# Mutating a minibinder against 2,4-dihydroxyhept-2-ene-1,7-dioic acid aldolase

The target is 2,4-dihydroxyhept-2-ene-1,7-dioic acid aldolase from Gammaproteobacteria, or possibly one domain of it.

Target sequence: MADCSAVIATSNGLGYLKKLCIHFAQKVEADWQDHSGYVQFAMGRCELSATDGQLAVRCRADNDHDLQLVADTVKSHFDRFAVRDRLVLHWD

Starting binder sequence: SKRAIRAEMLRILENYRNIPQIYDRLMSAINEVFAGMEDEEETEEEEEFALYFLNFLLRSIRRFLRSQ

Predicted complex (target, then binder):
Amino acid sequence: MADCSAVIATSNGLGYLKKLCIHFAQKVEADWQDHSGYVQFAMGRCELSATDGQLAVRCRADNDHDLQLVADTVKSHFDRFAVRDRLVLHWD
Amino acid sequence: SKRAIRAEMLRILENYRNIPQIYDRLMSAINEVFAGMEDEEETEEEEEFALYFLNFLLRSIRRFLRSQ
């Protein structure tokens, strides 16, 4: 089991959480409840949590290759959504 | 346009004003996702996302109604 995580400082964390879930729900199981969300990819899972002033993102998969696929997909979409706020997701 | 799609979503949601599991949840999502209104800087990507959101909204409504 491999994982990675990131924390992004933003006052719009819940908005980004919902955008990511809405986007991926077109192809995979994804949704949110309250301030937590998830995206269930075929090769792994991404979980999101929005708290005051931050968005926390955690990806996990069975191995490093699948983790990289999940993580790269989540990062590429977040970075595109967040261009106007000049935010970039950096994995820890 | 992103603005026209948002207006359509709001129009649809008015039919469910008496169902908080639909109205409150999806209205909150619309407001949060469209925060920071970029009225004059609409991109093709933003318009495409708005269409995905509309589809998500319609599926969410159907799923809720089916589950009753």
């Amino acid at each position: 089991m491999a994982d990675c995580s990131a924390v992004i400082a933003t006052s719009n964390g819940l908005g980004y959480l919902k955008k990511l879930c809405i986007h991926f729900a077109q192809k995979v199981e994804a949704d949110w409840q309250d301030h937590s969300g998830y995206v269930q990819f075929a090769m792994g899972r991404c979980e999101l949590s929005a708290t005051d002033g931050q968005l926390a993102v955690r990806c996990r998969a069975d191995n490093d290759h699948d983790l990289q696929l999940v993580a790269d997909t989540v990062k590429s979409h977040f970075d595109r959504f967040a261009v106007r706020d000049r935010l970039v997701l950096h994995w820890d | 346009s992103k603005r026209a799609i948002r207006a359509e979503m709001l129009r649809i949601l008015e039919n469910y004003r008496n169902i908080p599991q639909i109205y409150d949840r999806l209205m909150s999502a619309i407001n949060e996702v469209f925060a920071g209104m970029e009225d004059e800087e609409e991109t093709e990507e933003e318009e495409e996302f708005a269409l995905y959101f509309l589809n998500f909204l319609l599926r969410s409504i159907r799923r809720f109604l089916r589950s009753q």

The structures and binding effects described here are computed rather than measured, so they are best read as plausible estimates.

## The binder's loop and second helix

Q: What does E42D+T43W do to the starting design?

A: The variant ranks far lower. Both positions lie in the loop between the binder's second and third helices, and neither has a lasting contact with the target. After the change, the binder cannot be placed reliably. The contacts do not explain this, though a shorter acid beside a bulky tryptophan might distort the loop.

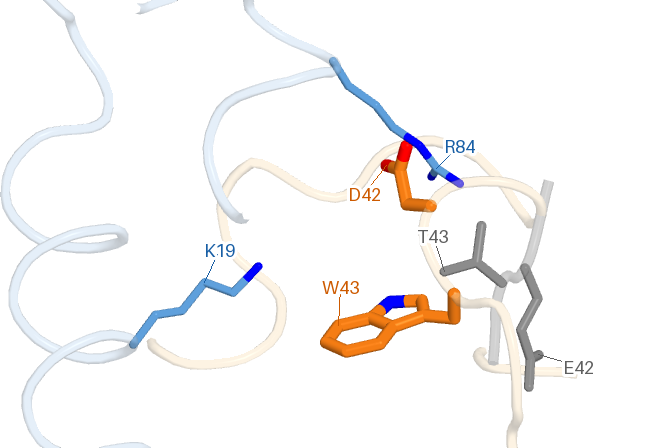
E42D+T43W overlaid on the earlier pose near target Lys19 and Arg84, with old side chains gray, new ones orange and target residues blue. These views use one predicted model apiece and draw its polar contacts as dashes; the text counts only contacts that most of the models share.

Q: How does V33D+E41Y compare with the starting design?

A: Predicted binding is much weaker, so the starting design stays. Binder Val33, on the second helix, rests against target Lys19, while binder Glu41 in the loop has no regular partner. The variant has no dependable binding position. Aspartate may be a poor substitute for valine against the lysine's hydrocarbon stem, but the tyrosine could also be responsible.

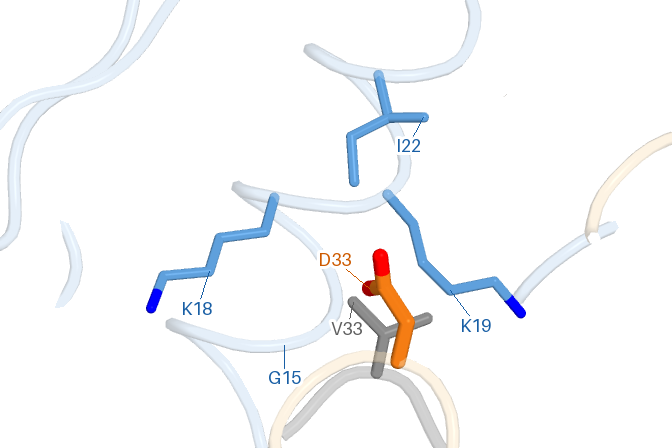
V33D overlaid on the earlier pose, with target Gly15, Lys18, Lys19 and Ile22.

## Around target Lys18 and Lys19

Q: What happens with F49Q+R59Q, both on the binder's third helix?

A: The predicted effect is strongly negative. Binder Phe49 sits among target Lys19, Ile22, His23 and Phe81, whereas binder Arg59 only grazes target Ala25 and Gln26. With both glutamines, the docking becomes uncertain. Replacing the well-surrounded ring with a polar amide is the likelier cause, although this trial does not separate the two.

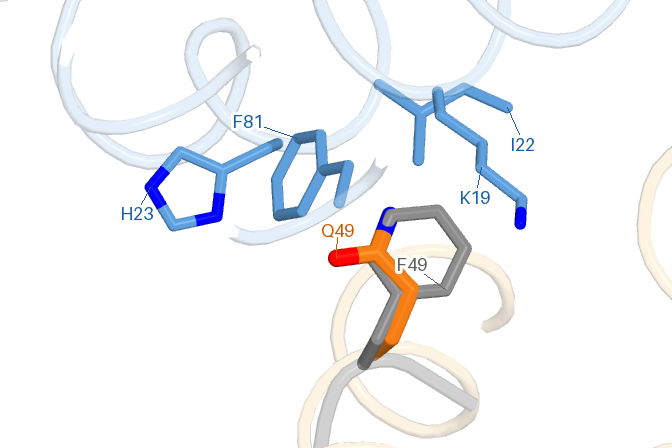
F49Q beside target Lys19, Ile22, His23 and Phe81.

Q: Where does the loop mutation M37E rank?

A: It ranks higher and becomes the best design so far. Binder Met37 has no persistent contact, and the new glutamate just reaches target Lys19. Nearby, binder Glu40 gains a salt bridge with target Arg84. Extra negative charge plausibly suits this basic surface, and part of the benefit may come from a shift in the loop.

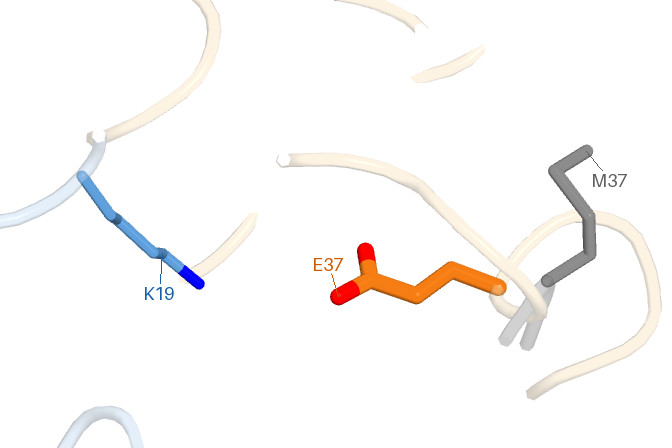
M37E beside target Lys19.

Q: With M37E in place, what does E32D+A35R do?

A: The variant is predicted to bind better, and both mutations are carried forward. On the second helix, binder Glu32 lies against target Leu14 and Lys18 and forms a salt bridge with the lysine. The shorter aspartate keeps both lysine interactions but leaves the leucine. In the loop, binder Arg35 adds a hydrogen bond to the backbone of target Ser11, where alanine had no partner.

Target Lys18 also picks up a hydrogen bond from binder Ser28 and contact with binder Val33, while binder Lys2 comes near the like-charged target Arg84. A closer fit around target Lys18 may help, but neither mutation can be credited alone.

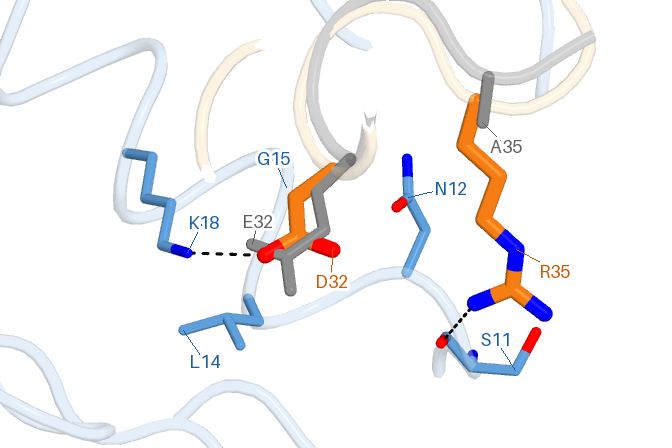
E32D+A35R with target Ser11, Asn12, Leu14, Gly15 and Lys18.

## Target Trp32, Arg80 and Arg84

Q: How does A29D+E46W fare against the best design so far?

A: It ranks much lower and is dropped. Binder Ala29, on the second helix, touches target Trp32, but aspartate pairs with target Lys18 instead. On the third helix, binder Glu46 forms a salt bridge with target Arg84, whereas tryptophan leans on target Lys19. Binder Arg25 also loses its salt bridge to target Asp31 and its hydrogen bond to the target Trp32 backbone. The new contacts apparently cannot make up for these losses.

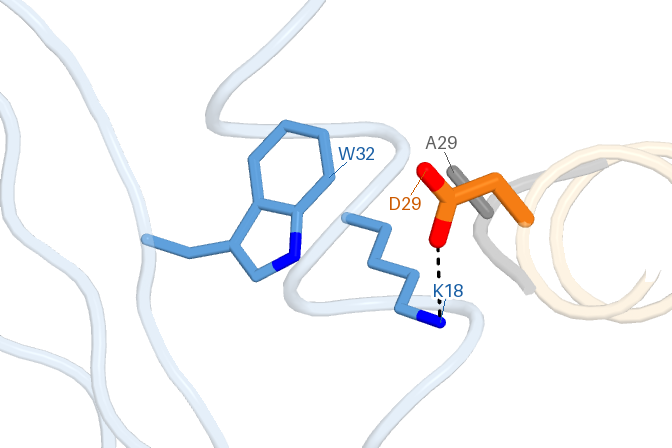
A29D with target Lys18 and Trp32.

Q: What is the predicted effect of E40L+F56R?

A: It is sharply negative. Binder Glu40 in the loop lies along target Arg84 and pairs with its charge, and binder Phe56 on the third helix covers target Ile22, Ala25 and Trp32. No convincing complex emerges for the variant. It removes an acid from a basic site and brings a charge to a nonpolar one, and either could be costly.

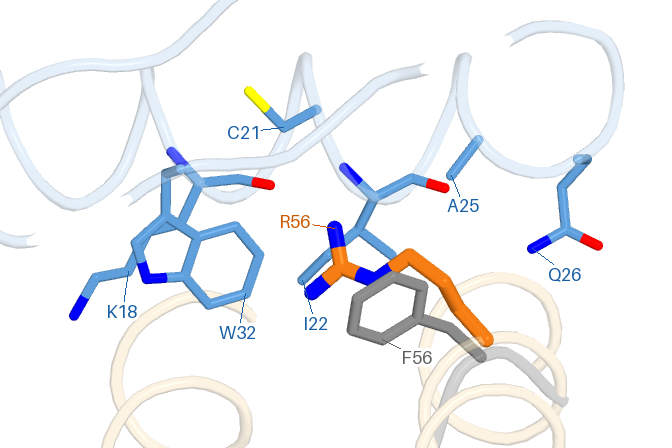
F56R overlaid on the earlier pose, with target Lys18, Cys21, Ile22, Ala25, Gln26 and Trp32.

Q: What follows from E45W+F53T on the third helix?

A: Predicted binding is far weaker. Binder Trp45 touches target Arg80 but cannot form the glutamate's salt bridge. Binder Thr53 still meets target Ile22, though threonine offers much less nonpolar surface than phenylalanine. Elsewhere, binder Glu40 no longer rests on target Arg84, and binder Arg35 gains contact with target Asn12. The result suggests that touching the same partners is not enough when the chemistry changes.

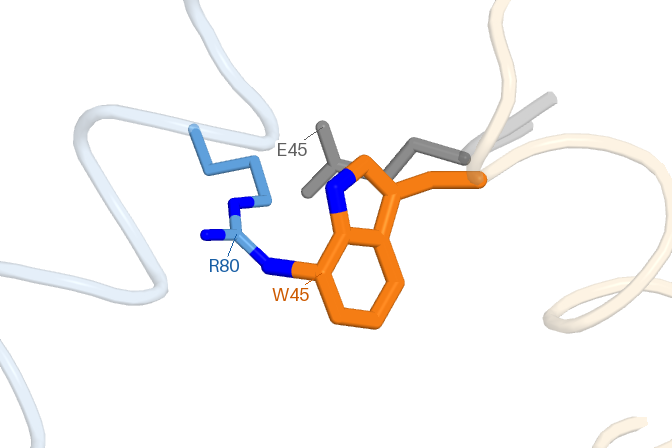
E45W beside target Arg80.

Q: How does the design respond to R35G+E46D?

A: Its rank is about the same, and the pair is not adopted. Glycine at binder position 35 gives up the hydrogen bond to target Ser11, while binder Asp46 preserves the salt bridge with target Arg84. Unless the effects cancel, that hydrogen bond seems dispensable and either acid serves at position 46.

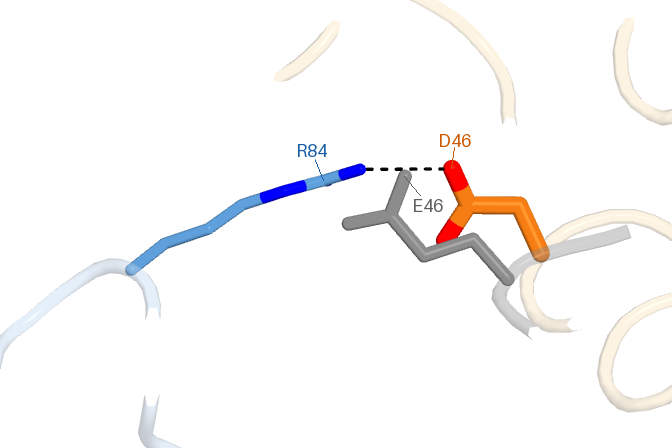
E46D beside target Arg84.

## Along the target helix from Lys19 to Gln26

Q: What does F49W+F56L do to predicted binding?

A: The variant is predicted to bind far worse. Binder Phe49 contacts target Lys19, Ile22, His23 and Phe81, and binder Phe56 contacts target Ile22, Ala25 and Trp32. Although both replacements are hydrophobic, the binder finds no clear placement. Shape may be the reason: tryptophan could crowd one site, or leucine could underfill the other.

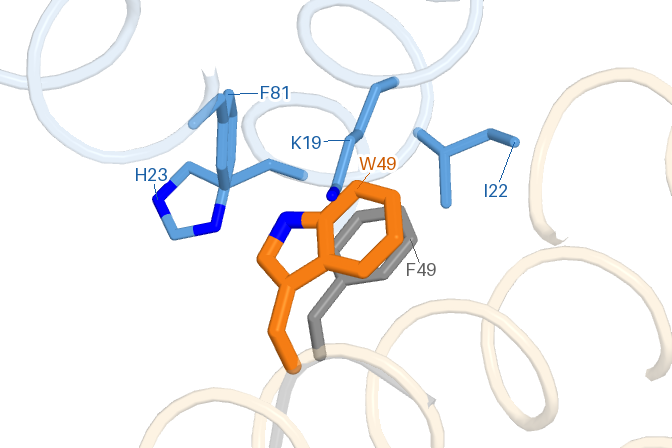
F49W overlaid on the earlier pose, with target Lys19, Ile22, His23 and Phe81.

Q: How does F49M fare on its own?

A: Predicted binding is essentially unchanged, and the binder keeps Phe49. Methionine holds on to target Lys19 and Phe81 but not target Ile22 or His23, and binder Ser28 loses its hydrogen bond to target Lys18. A flexible nonpolar chain appears to fill enough of this site without an aromatic ring.

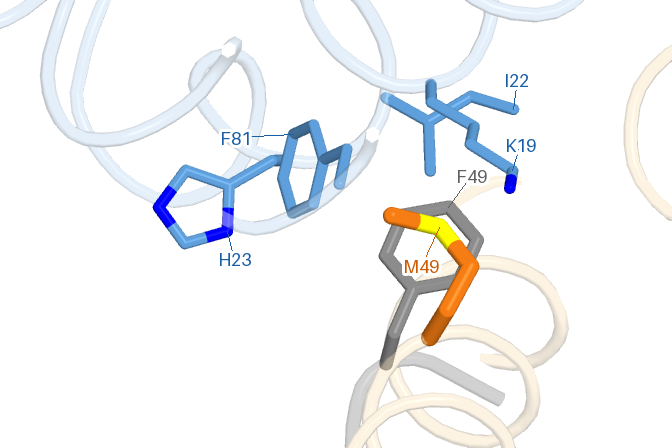
F49M among target Lys19, Ile22, His23 and Phe81.

Q: Where does E45H+F56L rank?

A: It falls far lower than the best design so far. The mutations replace the acid paired with target Arg80 and the ring covering target Ile22, Ala25 and Trp32, leaving the binder's position unresolved. Both trials containing F56L do badly, which casts suspicion on leucine, but each includes another mutation that could account for the loss.

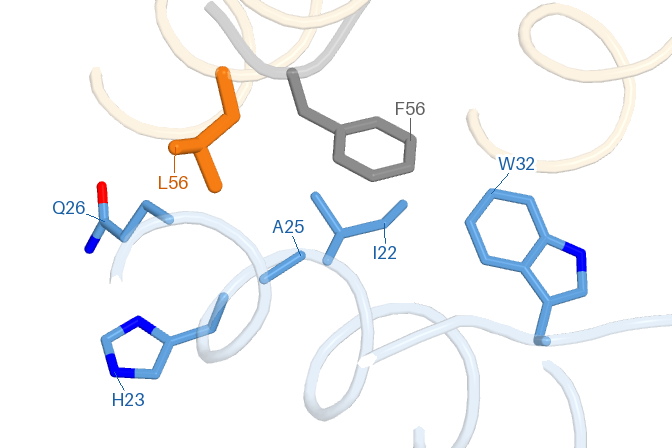
F56L with target Ile22, His23, Ala25, Gln26 and Trp32.

Q: What is the effect of R59M, farther along the third helix?

A: The predicted effect is roughly neutral, so the arginine stays. In the best design so far, binder Arg59 donates a hydrogen bond to target Gln26. Methionine only brushes target Ala25 and Gln26, but binder Asn55 now bonds to that glutamine, which may compensate.

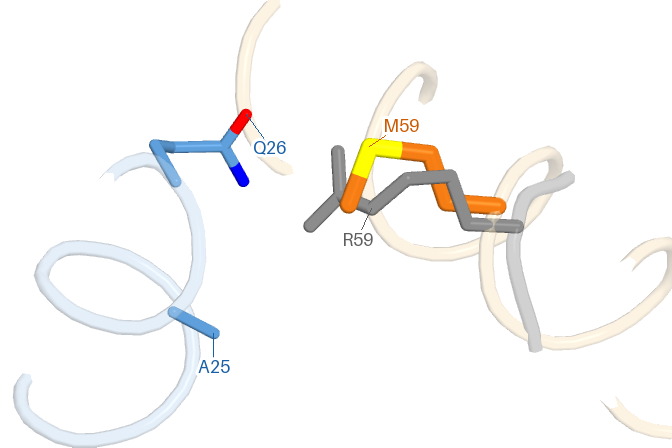
R59M beside target Ala25 and Gln26.

Q: What happens with F49Y+F56I?

A: Predicted binding becomes much weaker. The binder's two phenylalanines flank target Ile22, and with both replaced there is no trustworthy arrangement of the complex. Tyrosine adds a hydroxyl at the site facing target Phe81, while isoleucine puts a smaller, branched chain at the site facing target Trp32. Either might spoil the fit.

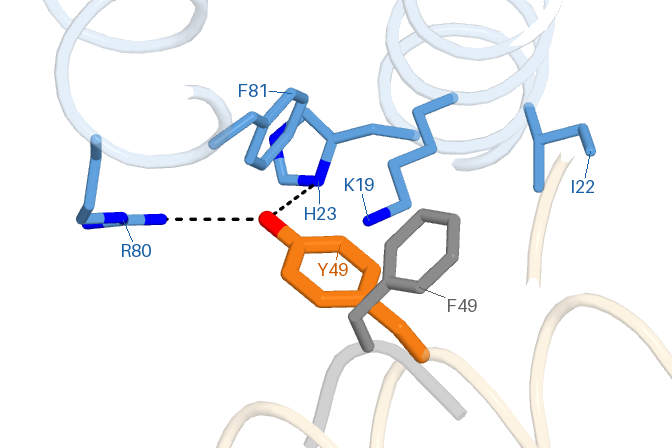
F49Y with target Lys19, Ile22, His23, Arg80 and Phe81.

Q: How does F56Y alone compare?

A: It ranks about level and is not carried forward. Binder Tyr56 retains the contacts with target Ile22 and Ala25, though not with target Trp32. Every variant with arginine, leucine or isoleucine here ranks far lower, so a flat ring may be what matters. That inference is tentative, since those variants all carry a second mutation.

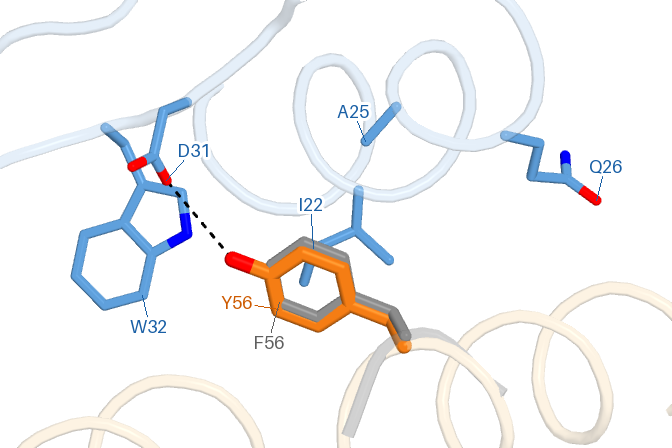
F56Y with target Ile22, Ala25, Gln26, Asp31 and Trp32.

Q: What does R59H do?

A: Predicted binding hardly moves, and the binder again keeps Arg59. Histidine loses the hydrogen bond to target Gln26 and makes no consistent contact of its own. Together with R59M, this suggests that the position contributes little.

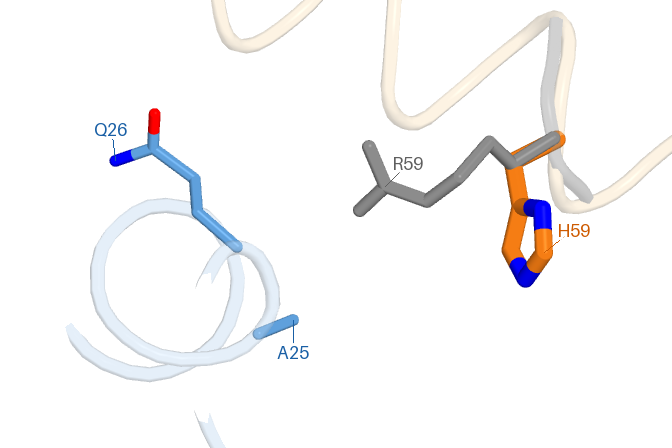
R59H near target Ala25 and Gln26.

## Polar contacts at target Lys18, His23 and Asp31

Q: How does D32N+F53T fare?

A: It is predicted to bind much worse. Binder Asp32 forms a salt bridge with target Lys18, and binder Phe53 presses against target Ile22. The variant neutralizes the first and shrinks the second, and its docking is too uncertain to interpret. F53T again accompanies a large drop, but the lost charge may matter as well.

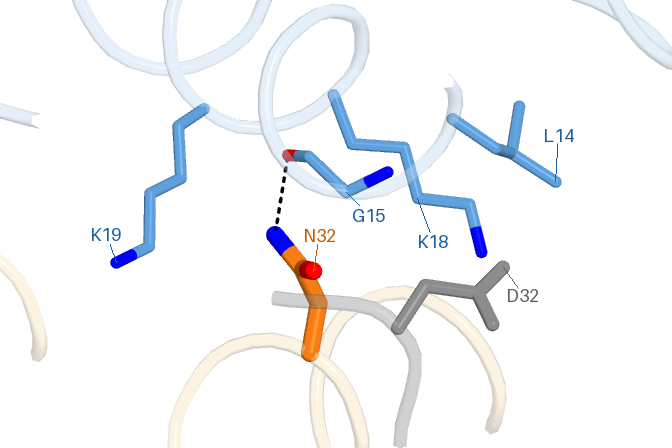
D32N with target Leu14, Gly15, Lys18 and Lys19.

Q: What is the predicted effect of R25K+Y52E?

A: It is positive, and both mutations are kept. On the second helix, binder Lys25 does what arginine did, pairing with target Asp31, lying against target Trp32 and bonding to its backbone. On the third helix, binder Glu52 keeps the tyrosine's contacts with target His23 and Gln26, including the hydrogen bond from its own backbone to the glutamine.

The glutamate also adds a hydrogen bond to target His23, and binder Asn55 gains one to target Gln26. These polar contacts are a plausible source of the gain, although neither mutation is tested alone.

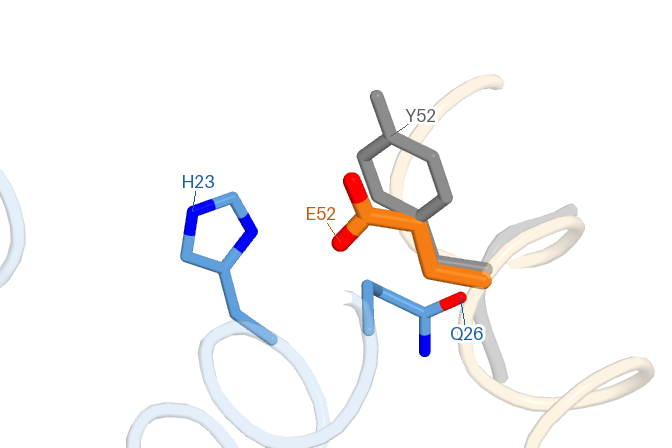
Y52E beside target His23 and Gln26.

## The whole interface

The best design overall carries R25K+E32D+A35R+M37E+Y52E. It ranks far higher than the starting design, and its interface is predicted with confidence.

Final binder sequence: SKRAIRAEMLRILENYRNIPQIYDKLMSAINDVFRGEEDEEETEEEEEFALEFLNFLLRSIRRFLRSQ

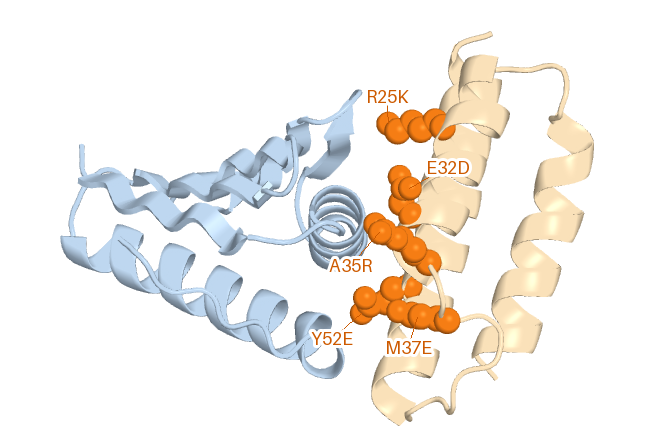
The final complex, with the target pale blue, the binder pale orange and side chains that differ from the start as orange spheres.

The predictions favor a nonpolar core in which binder positions 49, 53 and 56 surround target Ile22. Phenylalanine suits all three, with methionine tolerated at 49 and tyrosine at 56. Beside them, the small nonpolar binder residues Ala29 and Val33 meet target Trp32 and Lys19, respectively.

Around that core, the predictions favor complementary charges. Binder acids face target Lys18 from position 32, target Lys19 from 37, target Arg80 from 45, and target Arg84 from 40 and 46. A basic side chain at binder position 25 pairs with target Asp31, and glutamate at 52 bonds to target His23. Binder positions 35 and 59 appear more forgiving.

The changes to avoid are inferred from paired mutations, so each is less certain alone. On the binder, the predictions disfavor aspartate at 29 or 33, glutamine or larger rings at 49, threonine at 53, nonaromatic residues at 56, and removal of the acids that form salt bridges. The loop also calls for care, since changing positions 42 and 43 greatly weakens predicted binding even though neither has a lasting target contact.